The target is acylphosphatase from Archaeoglobus fulgidus.

Target sequence: MIALEIYVSGNVQGVGFRYFTRRVARELGIKGYVKNLPDGRVYIYAVGEELTLDKFLSAVKSGPPLATVRGVEVKKAEIENYESFEVAY

Starting binder sequence: GLTLKVELKYKKNIWTYTFDVDDDGEKAKLRIEVEEDKKGNAKVKKVEASKKSKLLEAILKNFLKAKTIDDVVMFVDQIFDRPKLLKELAKQ

Here is the predicted structure of the unmutated complex.
């Protein structure tokens, strides 16, 4: 189990990115949350097994159909307990 | 103009949404509790509104139409990103 902070840049807000991310995370059993940042990026906090997080990151890099992902920054983070993966506001 | 503030608190299988709507100084608040079963099916369990409002009714109507919590999440994201959509829905 590891935790990641993920910053997604591009045309990623207003295109269903948070909904897409939540669906993928819940299907994979990833815990955490996703939110829009004021600077136009999407922020994701994700906790899971390394191999599962690799699958999750691949999906995030692709994004939903209307998104254009230009960059993904990943940082290792401390594990915090979440019961689910949800959108934050 | 119209502003929409959204808060979400969740615990286990219950999602509690709070909406603060300000339409040109006319303020209204709506709290909706939604229960998700193990299959992802959603059921509205509790509704508290500060006053009668076409905007709040439009929010509640869309929560009641949702079959899954995913439907709820998608709807909330849409109106959060585009609050004017809520005004369009309230005219229907």
């Amino acid at each position: 189990m590891i935790a990641l902070e993920i910053y997604v840049s591009g045309n990623v807000q207003g295109v269903g990115f948070r909904y897409f991310t939540r669906r993928v995370a819940r299907e994979l059993g990833i815990k955490g949350y996703v939110k829009n940042l004021p600077d136009g990026r999407v922020y994701i906090y994700a906790v899971g097994e390394e191999l599962t997080l690799d699958k999750f990151l691949s999906a995030v890099k692709s994004g939903p159909p209307l998104a254009t992902v230009r960059g993904v920054e990943v940082k290792k983070a401390e594990i915090e307990n979440y019961e689910s993966f949800e959108v934050a506001y | 103009g119209l502003t929409l503030k959204v808060e979400l608190k969740y615990k286990k299988n219950i999602w509690t949404y709070t909406f603060d709507v300000d339409d040109d100084g006319e303020k209204a608040k709506l709290r909706i509790e939604v229960e998700e079963d193990k299959k992802g099916n959603a059921k509205v369990k509790k509704v508290e509104a500060s006053k009668k409002s076409k905007l709040l009714e439009a929010i509640l109507k869309n929560f009641l139409k949702a079959k899954t919590i995913d439907d709820v999440v998608m709807f909330v994201d849409q109106i959060f990103d585009r609050p004017k959509l809520l005004k369009e829905l309230a005219k229907q």

All structures and outcomes described here are computational predictions, and none comes from a laboratory measurement of binding.

## Design 1: Y10K

The edit Y10K, in the binder's first strand, is inferior by the score to the starting design, which remains the current lead. Y10 rests against the target's S84 and E86, whereas the lysine variant cannot be placed reliably on the target. A positive charge near a glutamate looks attractive, but in this setting it may not make up for losing the broad aromatic ring.

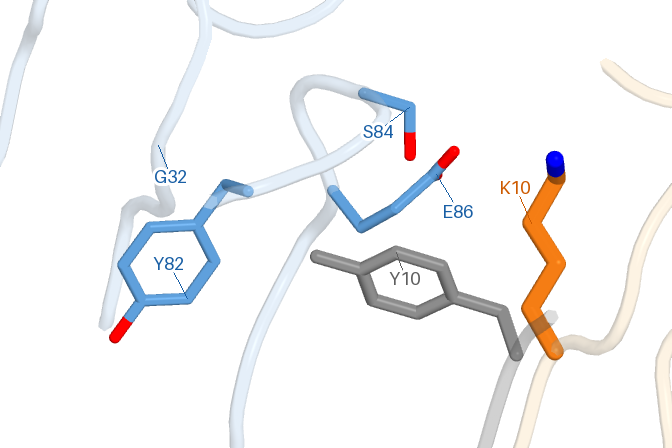
Y10K near target S84 and E86, with the old side chain in gray, the new one in orange and target residues in blue. Throughout, dashed lines are the polar contacts of just the one model drawn; the text goes by what most predictions agree on, which may be fewer bonds.

## Design 2: V6W

V6W, also in the first strand, is far inferior by the score. The valine sits against target Y89, and with tryptophan there the binding arrangement becomes uncertain. A plausible reading is that the double ring needs much more room than the space beside Y89 offers.

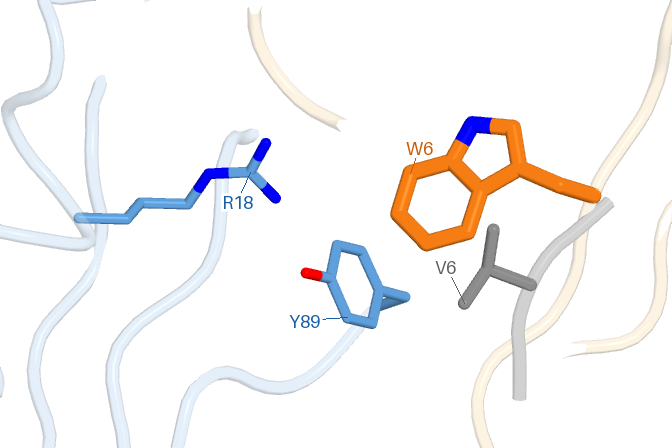
V6W beside target residues R18 and Y89.

## Design 3: V73E

With V73E, in the binder's second helix, the design is greatly inferior by the score. V73 lies against target Y19 and R22, while the variant yields no dependable complex. Glutamate could in principle pair with the arginine, but burying a charge where a nonpolar side chain fits probably costs more than that pairing returns.

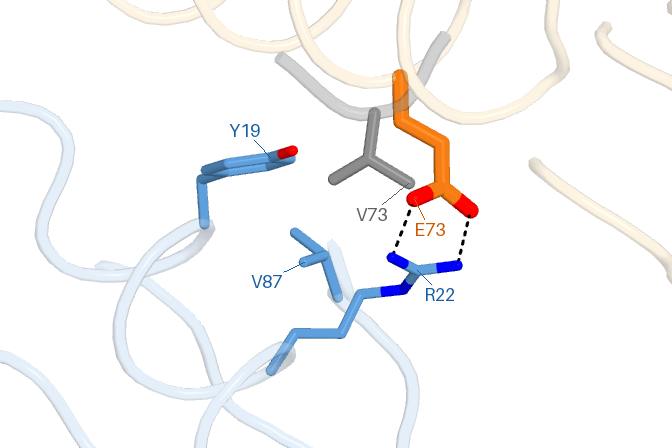
V73E with target residues Y19, R22 and V87.

## Design 4: V73M

V73M keeps the same position nonpolar and is far inferior by the score. No trustworthy arrangement replaces the valine's fit against target Y19 and R22. Taken with the glutamate result, this suggests that shape matters: both replacements are longer and more flexible than the compact, branched valine.

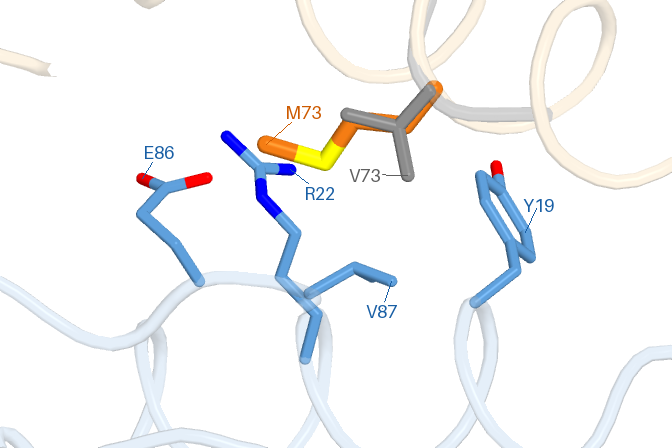
V73M laid onto the current lead's pose, near target Y19, R22, E86 and V87.

## Design 5: V6G

By the score, V6G is markedly inferior to the current lead. Glycine removes the side chain that meets target Y89, and the binder's placement is left in doubt. It also tends to destabilize strands, so the fold may suffer too. Since both tryptophan and glycine fare badly, this position appears to suit a medium-sized side chain.

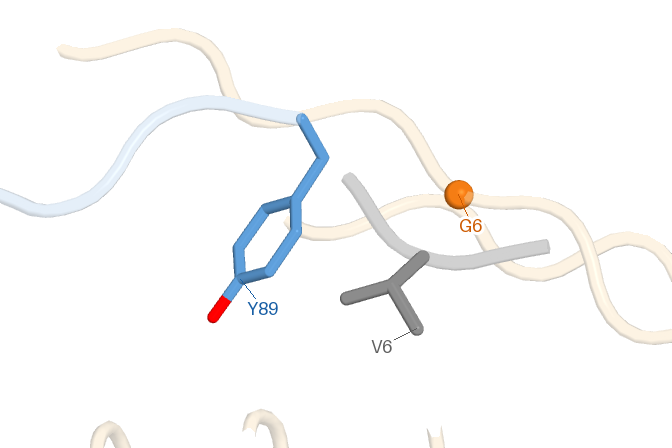
V6G next to target Y89.

## Design 6: D70E and F80L

Together, D70E and F80L are far inferior by the score. In the current lead's second helix, D70 forms salt bridges with target R22 and R23, and F80 leans on target R18 and Y89. The variant has no reliable geometry to compare. Both edits look conservative, one preserving charge and the other nonpolar character, and the loss cannot be assigned to either alone.

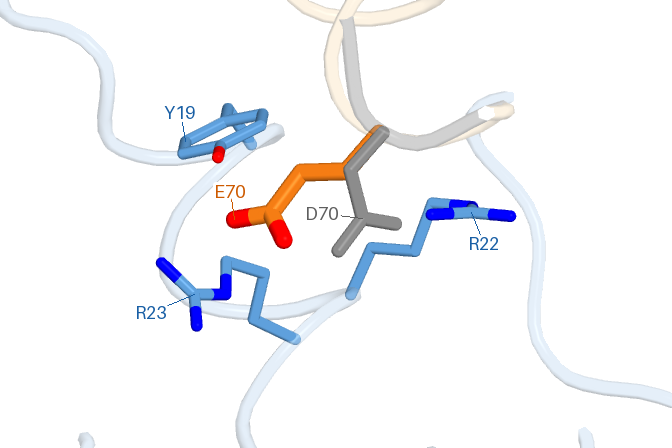
D70E laid onto the current lead's pose, beside target Y19, R22 and R23.

## Design 7: K51G and M74G

The design carrying K51G and M74G is inferior by the score, and by a wide margin. Binder K51 lies in a loop without lasting target contact, while M74 touches target Y19; how the variant docks is unresolved. Losing that packing and putting glycine in a helix is a reasonable explanation, although the loop edit may contribute.

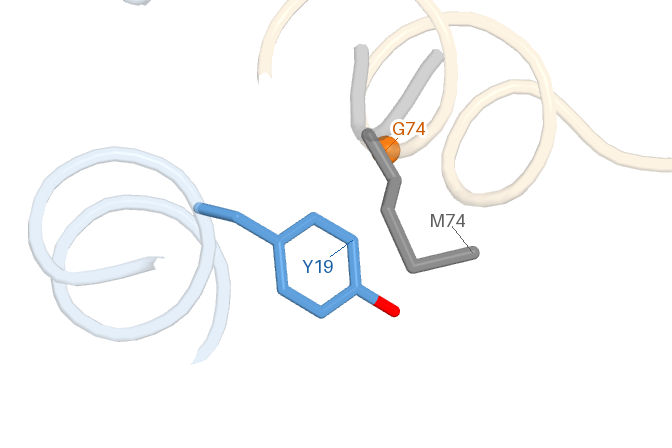
M74G laid onto the current lead's pose, next to target Y19.

## Design 8: E36D and F80W

Pairing E36D with F80W gives a design far inferior by the score. E36, in the binder's third strand, only grazes target R26, and F80 contacts target R18 and Y89. After the edits, no convincing complex emerges. The larger ring may crowd its neighbours, or the shorter acid may lose reach, but these effects are not separated here.

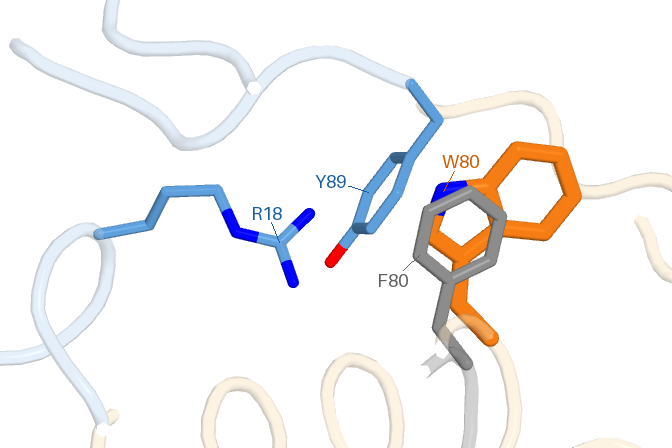
F80W with target residues R18 and Y89.

## Design 9: W15Y and F80A

W15Y with F80A is superior by the score, and this design becomes the current lead. In the binder's second strand, Y15 preserves the tryptophan's packing and hydrogen bonding with target E86 and adds a hydrogen bond to target R22. A80 still touches target Y89 but no longer R18, and binder D77 loses its salt bridge to that arginine. The gain could reflect the tyrosine's hydroxyl, reduced bulk at position 80, or both.

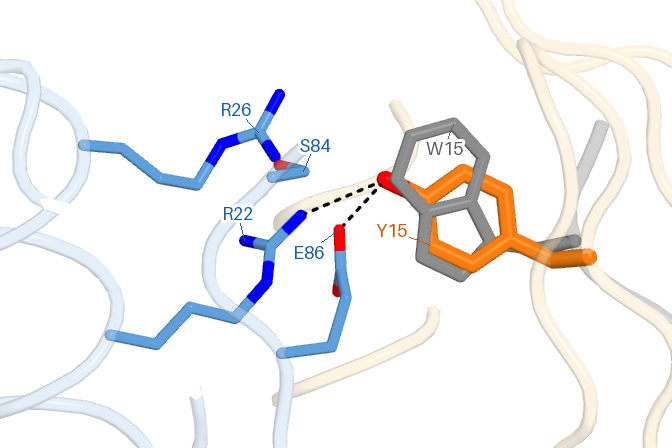
W15Y among target residues R22, R26, S84 and E86.

## Design 10: D77R

Against the new current lead, D77R is far inferior by the score. From the second helix, D77 lies along target R18 and hydrogen bonds to target Y89 and the backbone of target Y19. The arginine variant finds no well-defined placement. A long, positive side chain probably cannot reproduce those close polar contacts, and R18 may repel it.

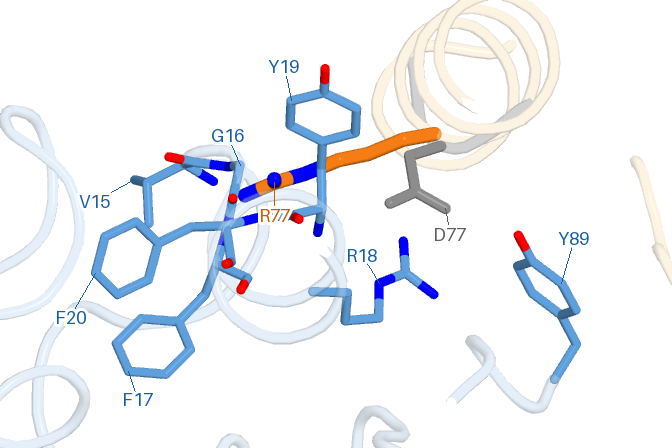
D77R laid onto the current lead's pose, with target residues including R18, Y19 and Y89.

## Design 11: D70W

D70W proves greatly inferior by the score. In the current lead, D70 touches target Y19 and forms a salt bridge with target R22; with tryptophan, the complex is too uncertain to read. The edit removes a complementary charge and adds bulk, and either could be costly beside this arginine-rich target helix.

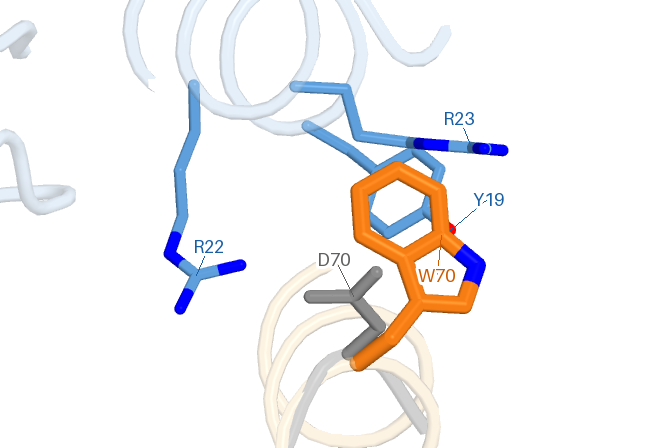
D70W laid onto the current lead's pose, near target Y19, R22 and R23.

## Design 12: Y17F

Y17F, in the second strand, is far inferior by the score. Y17 only brushes target Y89, and F17 makes no persistent target contact. Elsewhere, binder K12, E36 and V73 lose their respective contacts with target E83, R26 and Y19. Binder D77 regains its salt bridge with target R18, and binder D81 hydrogen bonds to the backbone of target G14. Removing a hydroxyl may thus shift how the whole binder sits.

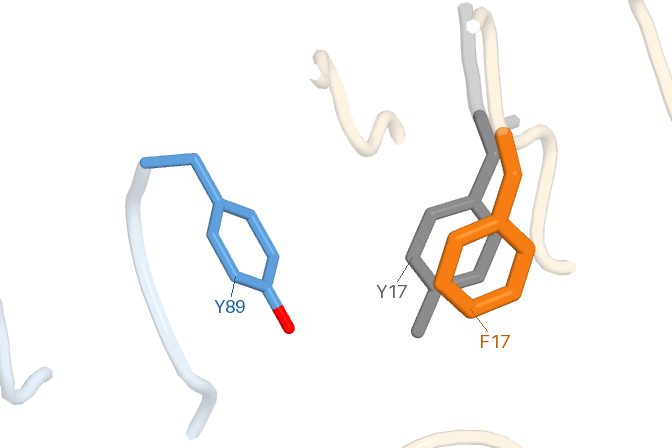
Y17F near target Y89.

## Design 13: Y10K

Y10K, now made alongside Y15 and A80, is superior by the score and joins the current lead. K10 keeps the tyrosine's contact with target E86 but not S84, and binder D77 recovers its salt bridge to target R18. Lysine plausibly suits this acidic target loop. The same edit is inferior in the starting design, so its value depends on binder position 15, position 80 or both, in a way the contacts do not resolve.

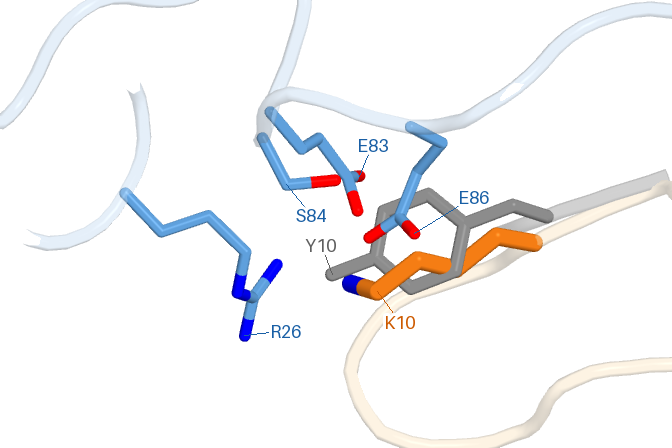
Y10K with target residues R26, E83, S84 and E86.

## Design 14: Y17F

Repeated with K10 in place, Y17F is again far inferior by the score. The faint contact with target Y89 disappears, but this time nothing else changes at the interface, so the contacts do not explain the size of the loss. The hydroxyl may support the binder's own structure.

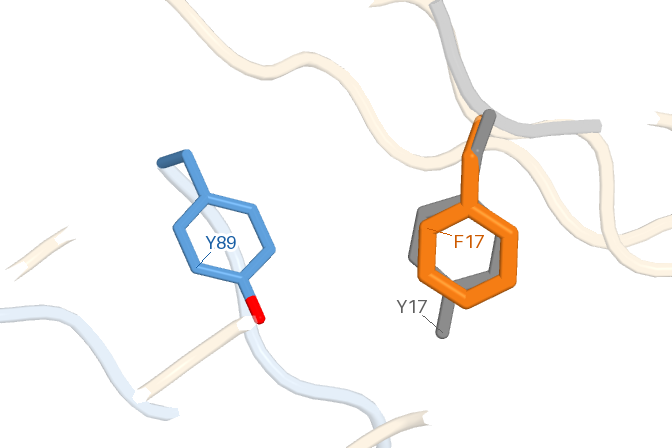
Y17F shown with target Y89.

## Design 15: D77S

The score places D77S as much inferior to the current lead. Aspartate provides packing and a salt bridge with target R18, plus hydrogen bonds to target Y89 and the Y19 backbone. Serine offers only a hydrogen bond from its own backbone to R18. Along with D77R, this suggests that the site calls for the carboxylate, and that polarity alone is insufficient.

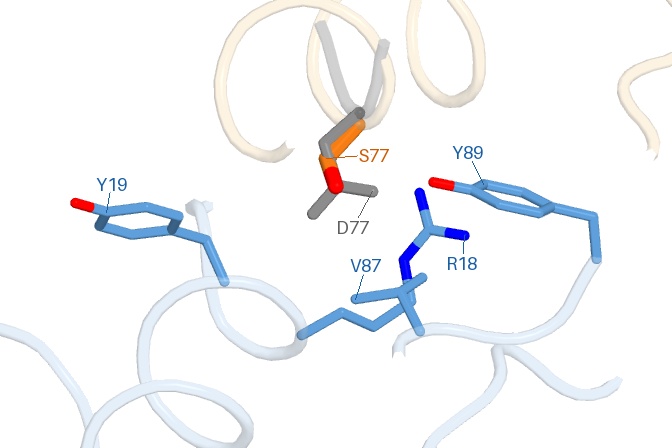
D77S among target residues R18, Y19, V87 and Y89.

## Design 16: Y15K

Y15K leaves the design far inferior by the score. Tyrosine hydrogen bonds to target R22 and E86; lysine forms a salt bridge with E86 but brings positive charge close to target R22 and R26. Binder K12 and D77 also lose their hydrogen bonds to the target, though binder D81 gains one to the backbone of target G14. Repulsion probably outweighs the new pairing, a reminder to check all the neighbours of an added charge.

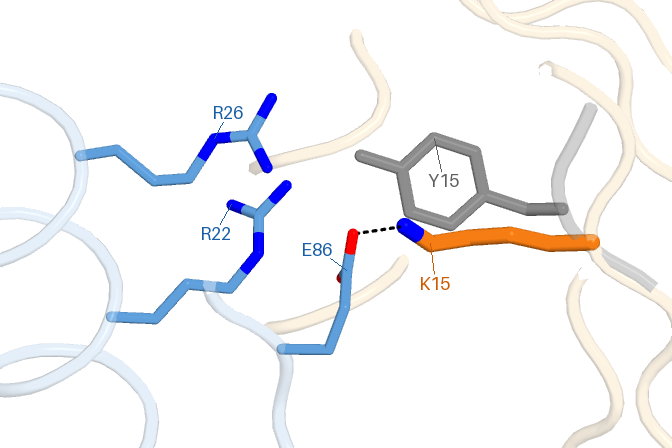
Y15K near target residues R22, R26 and E86.

## Design 17: K11Q

K11Q is about level by the score and is not carried forward. K11, in the first strand, scarcely reaches target E83, and glutamine has no regular partner on the target. The backbone hydrogen bond from binder K12 to E83 also goes, suggesting that this edge of the interface tolerates some change.

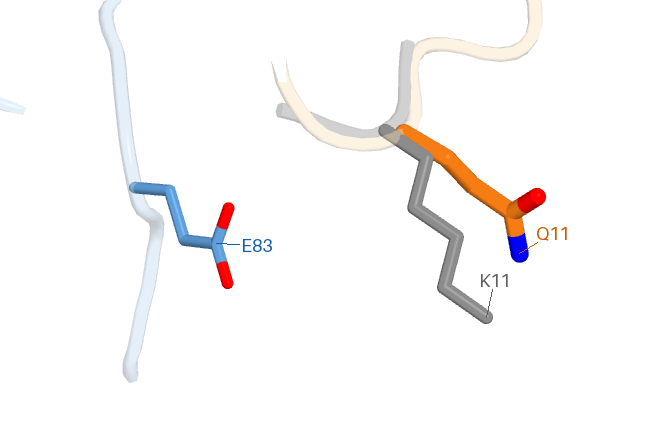
K11Q beside target E83.

## Design 18: A80S

With A80S, the design is superior by the score and takes over as the current lead. Serine retains alanine's contact with target Y89 and adds a hydrogen bond to target R18. Binder D77 meanwhile trades its salt bridge with R18 for a hydrogen bond through its own backbone. The likely benefit is that a small hydroxyl gives the arginine a polar partner while taking little extra space.

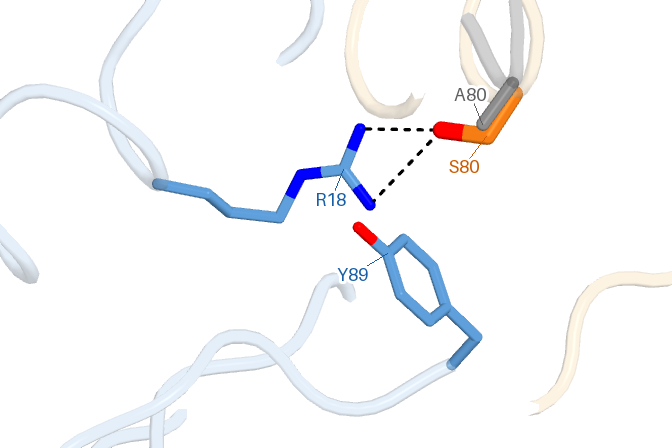
A80S next to target R18 and Y89.

## Design 19: K12G

The loop edit K12G is roughly equivalent by the score, so the current lead keeps its lysine. The hydrogen bond to target E83 survives, as it uses the binder's backbone, which glycine also supplies. Binder E36 loses its salt bridge with target R26 at no evident cost.

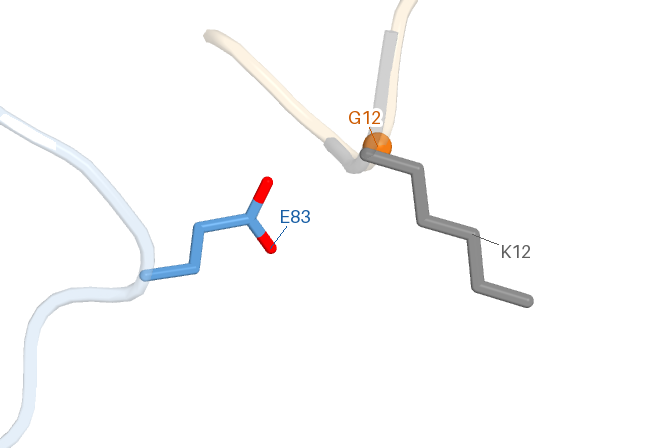
K12G near target E83.

## The final design and the target's preferences

The best design overall is design 18, far superior by the score to the start, from which it differs by Y10K, W15Y and F80S. Its interface is predicted with confidence.

Final binder sequence: GLTLKVELKKKKNIYTYTFDVDDDGEKAKLRIEVEEDKKGNAKVKKVEASKKSKLLEAILKNFLKAKTIDDVVMFVDQISDRPKLLKELAKQ

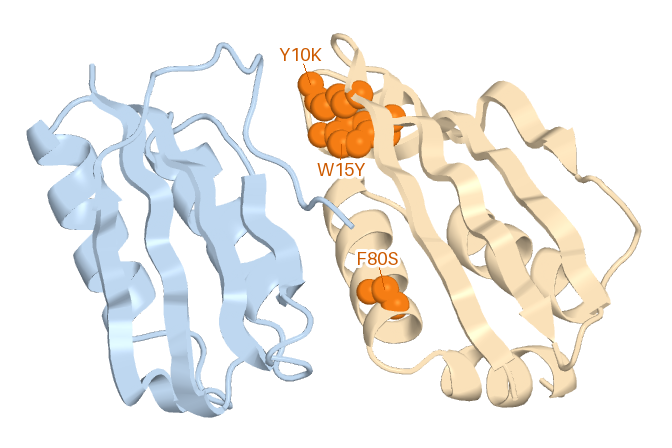
The whole final complex, with the target in pale blue, the binder in pale orange and the side chains changed by Y10K, W15Y and F80S as orange spheres.

The predictions favor a binder helix that presents acids to the target's arginines. Binder D70 pairs with target R22 and R23, and binder D81 with target R18, while the aspartate at 77 hydrogen bonds to target Y89 and the Y19 backbone. At binder position 80, a small polar serine does best among the residues tried.

Around the target's tyrosines, the predictions favor closely fitted nonpolar side chains: binder V6, L8 and V76 against Y89, and binder V73 and M74 against Y19. Of these, only V6 and V73 are tested alone, and valine is preferred at both. On the binder's strands, tyrosine at 15 suits the mixed charges of target R22 and E86, and tyrosine at 17 matters despite its slight contact. Lysine at 10 forms a salt bridge with target E83 in the final design, but is favored only after the edits at 15 and 80.

The edits to avoid, for predicted binding, are a very large or absent side chain at binder position 6, longer ones at 73, loss of the acid at 70 or 77, positive charge at 15, and removal of the hydroxyl at 17.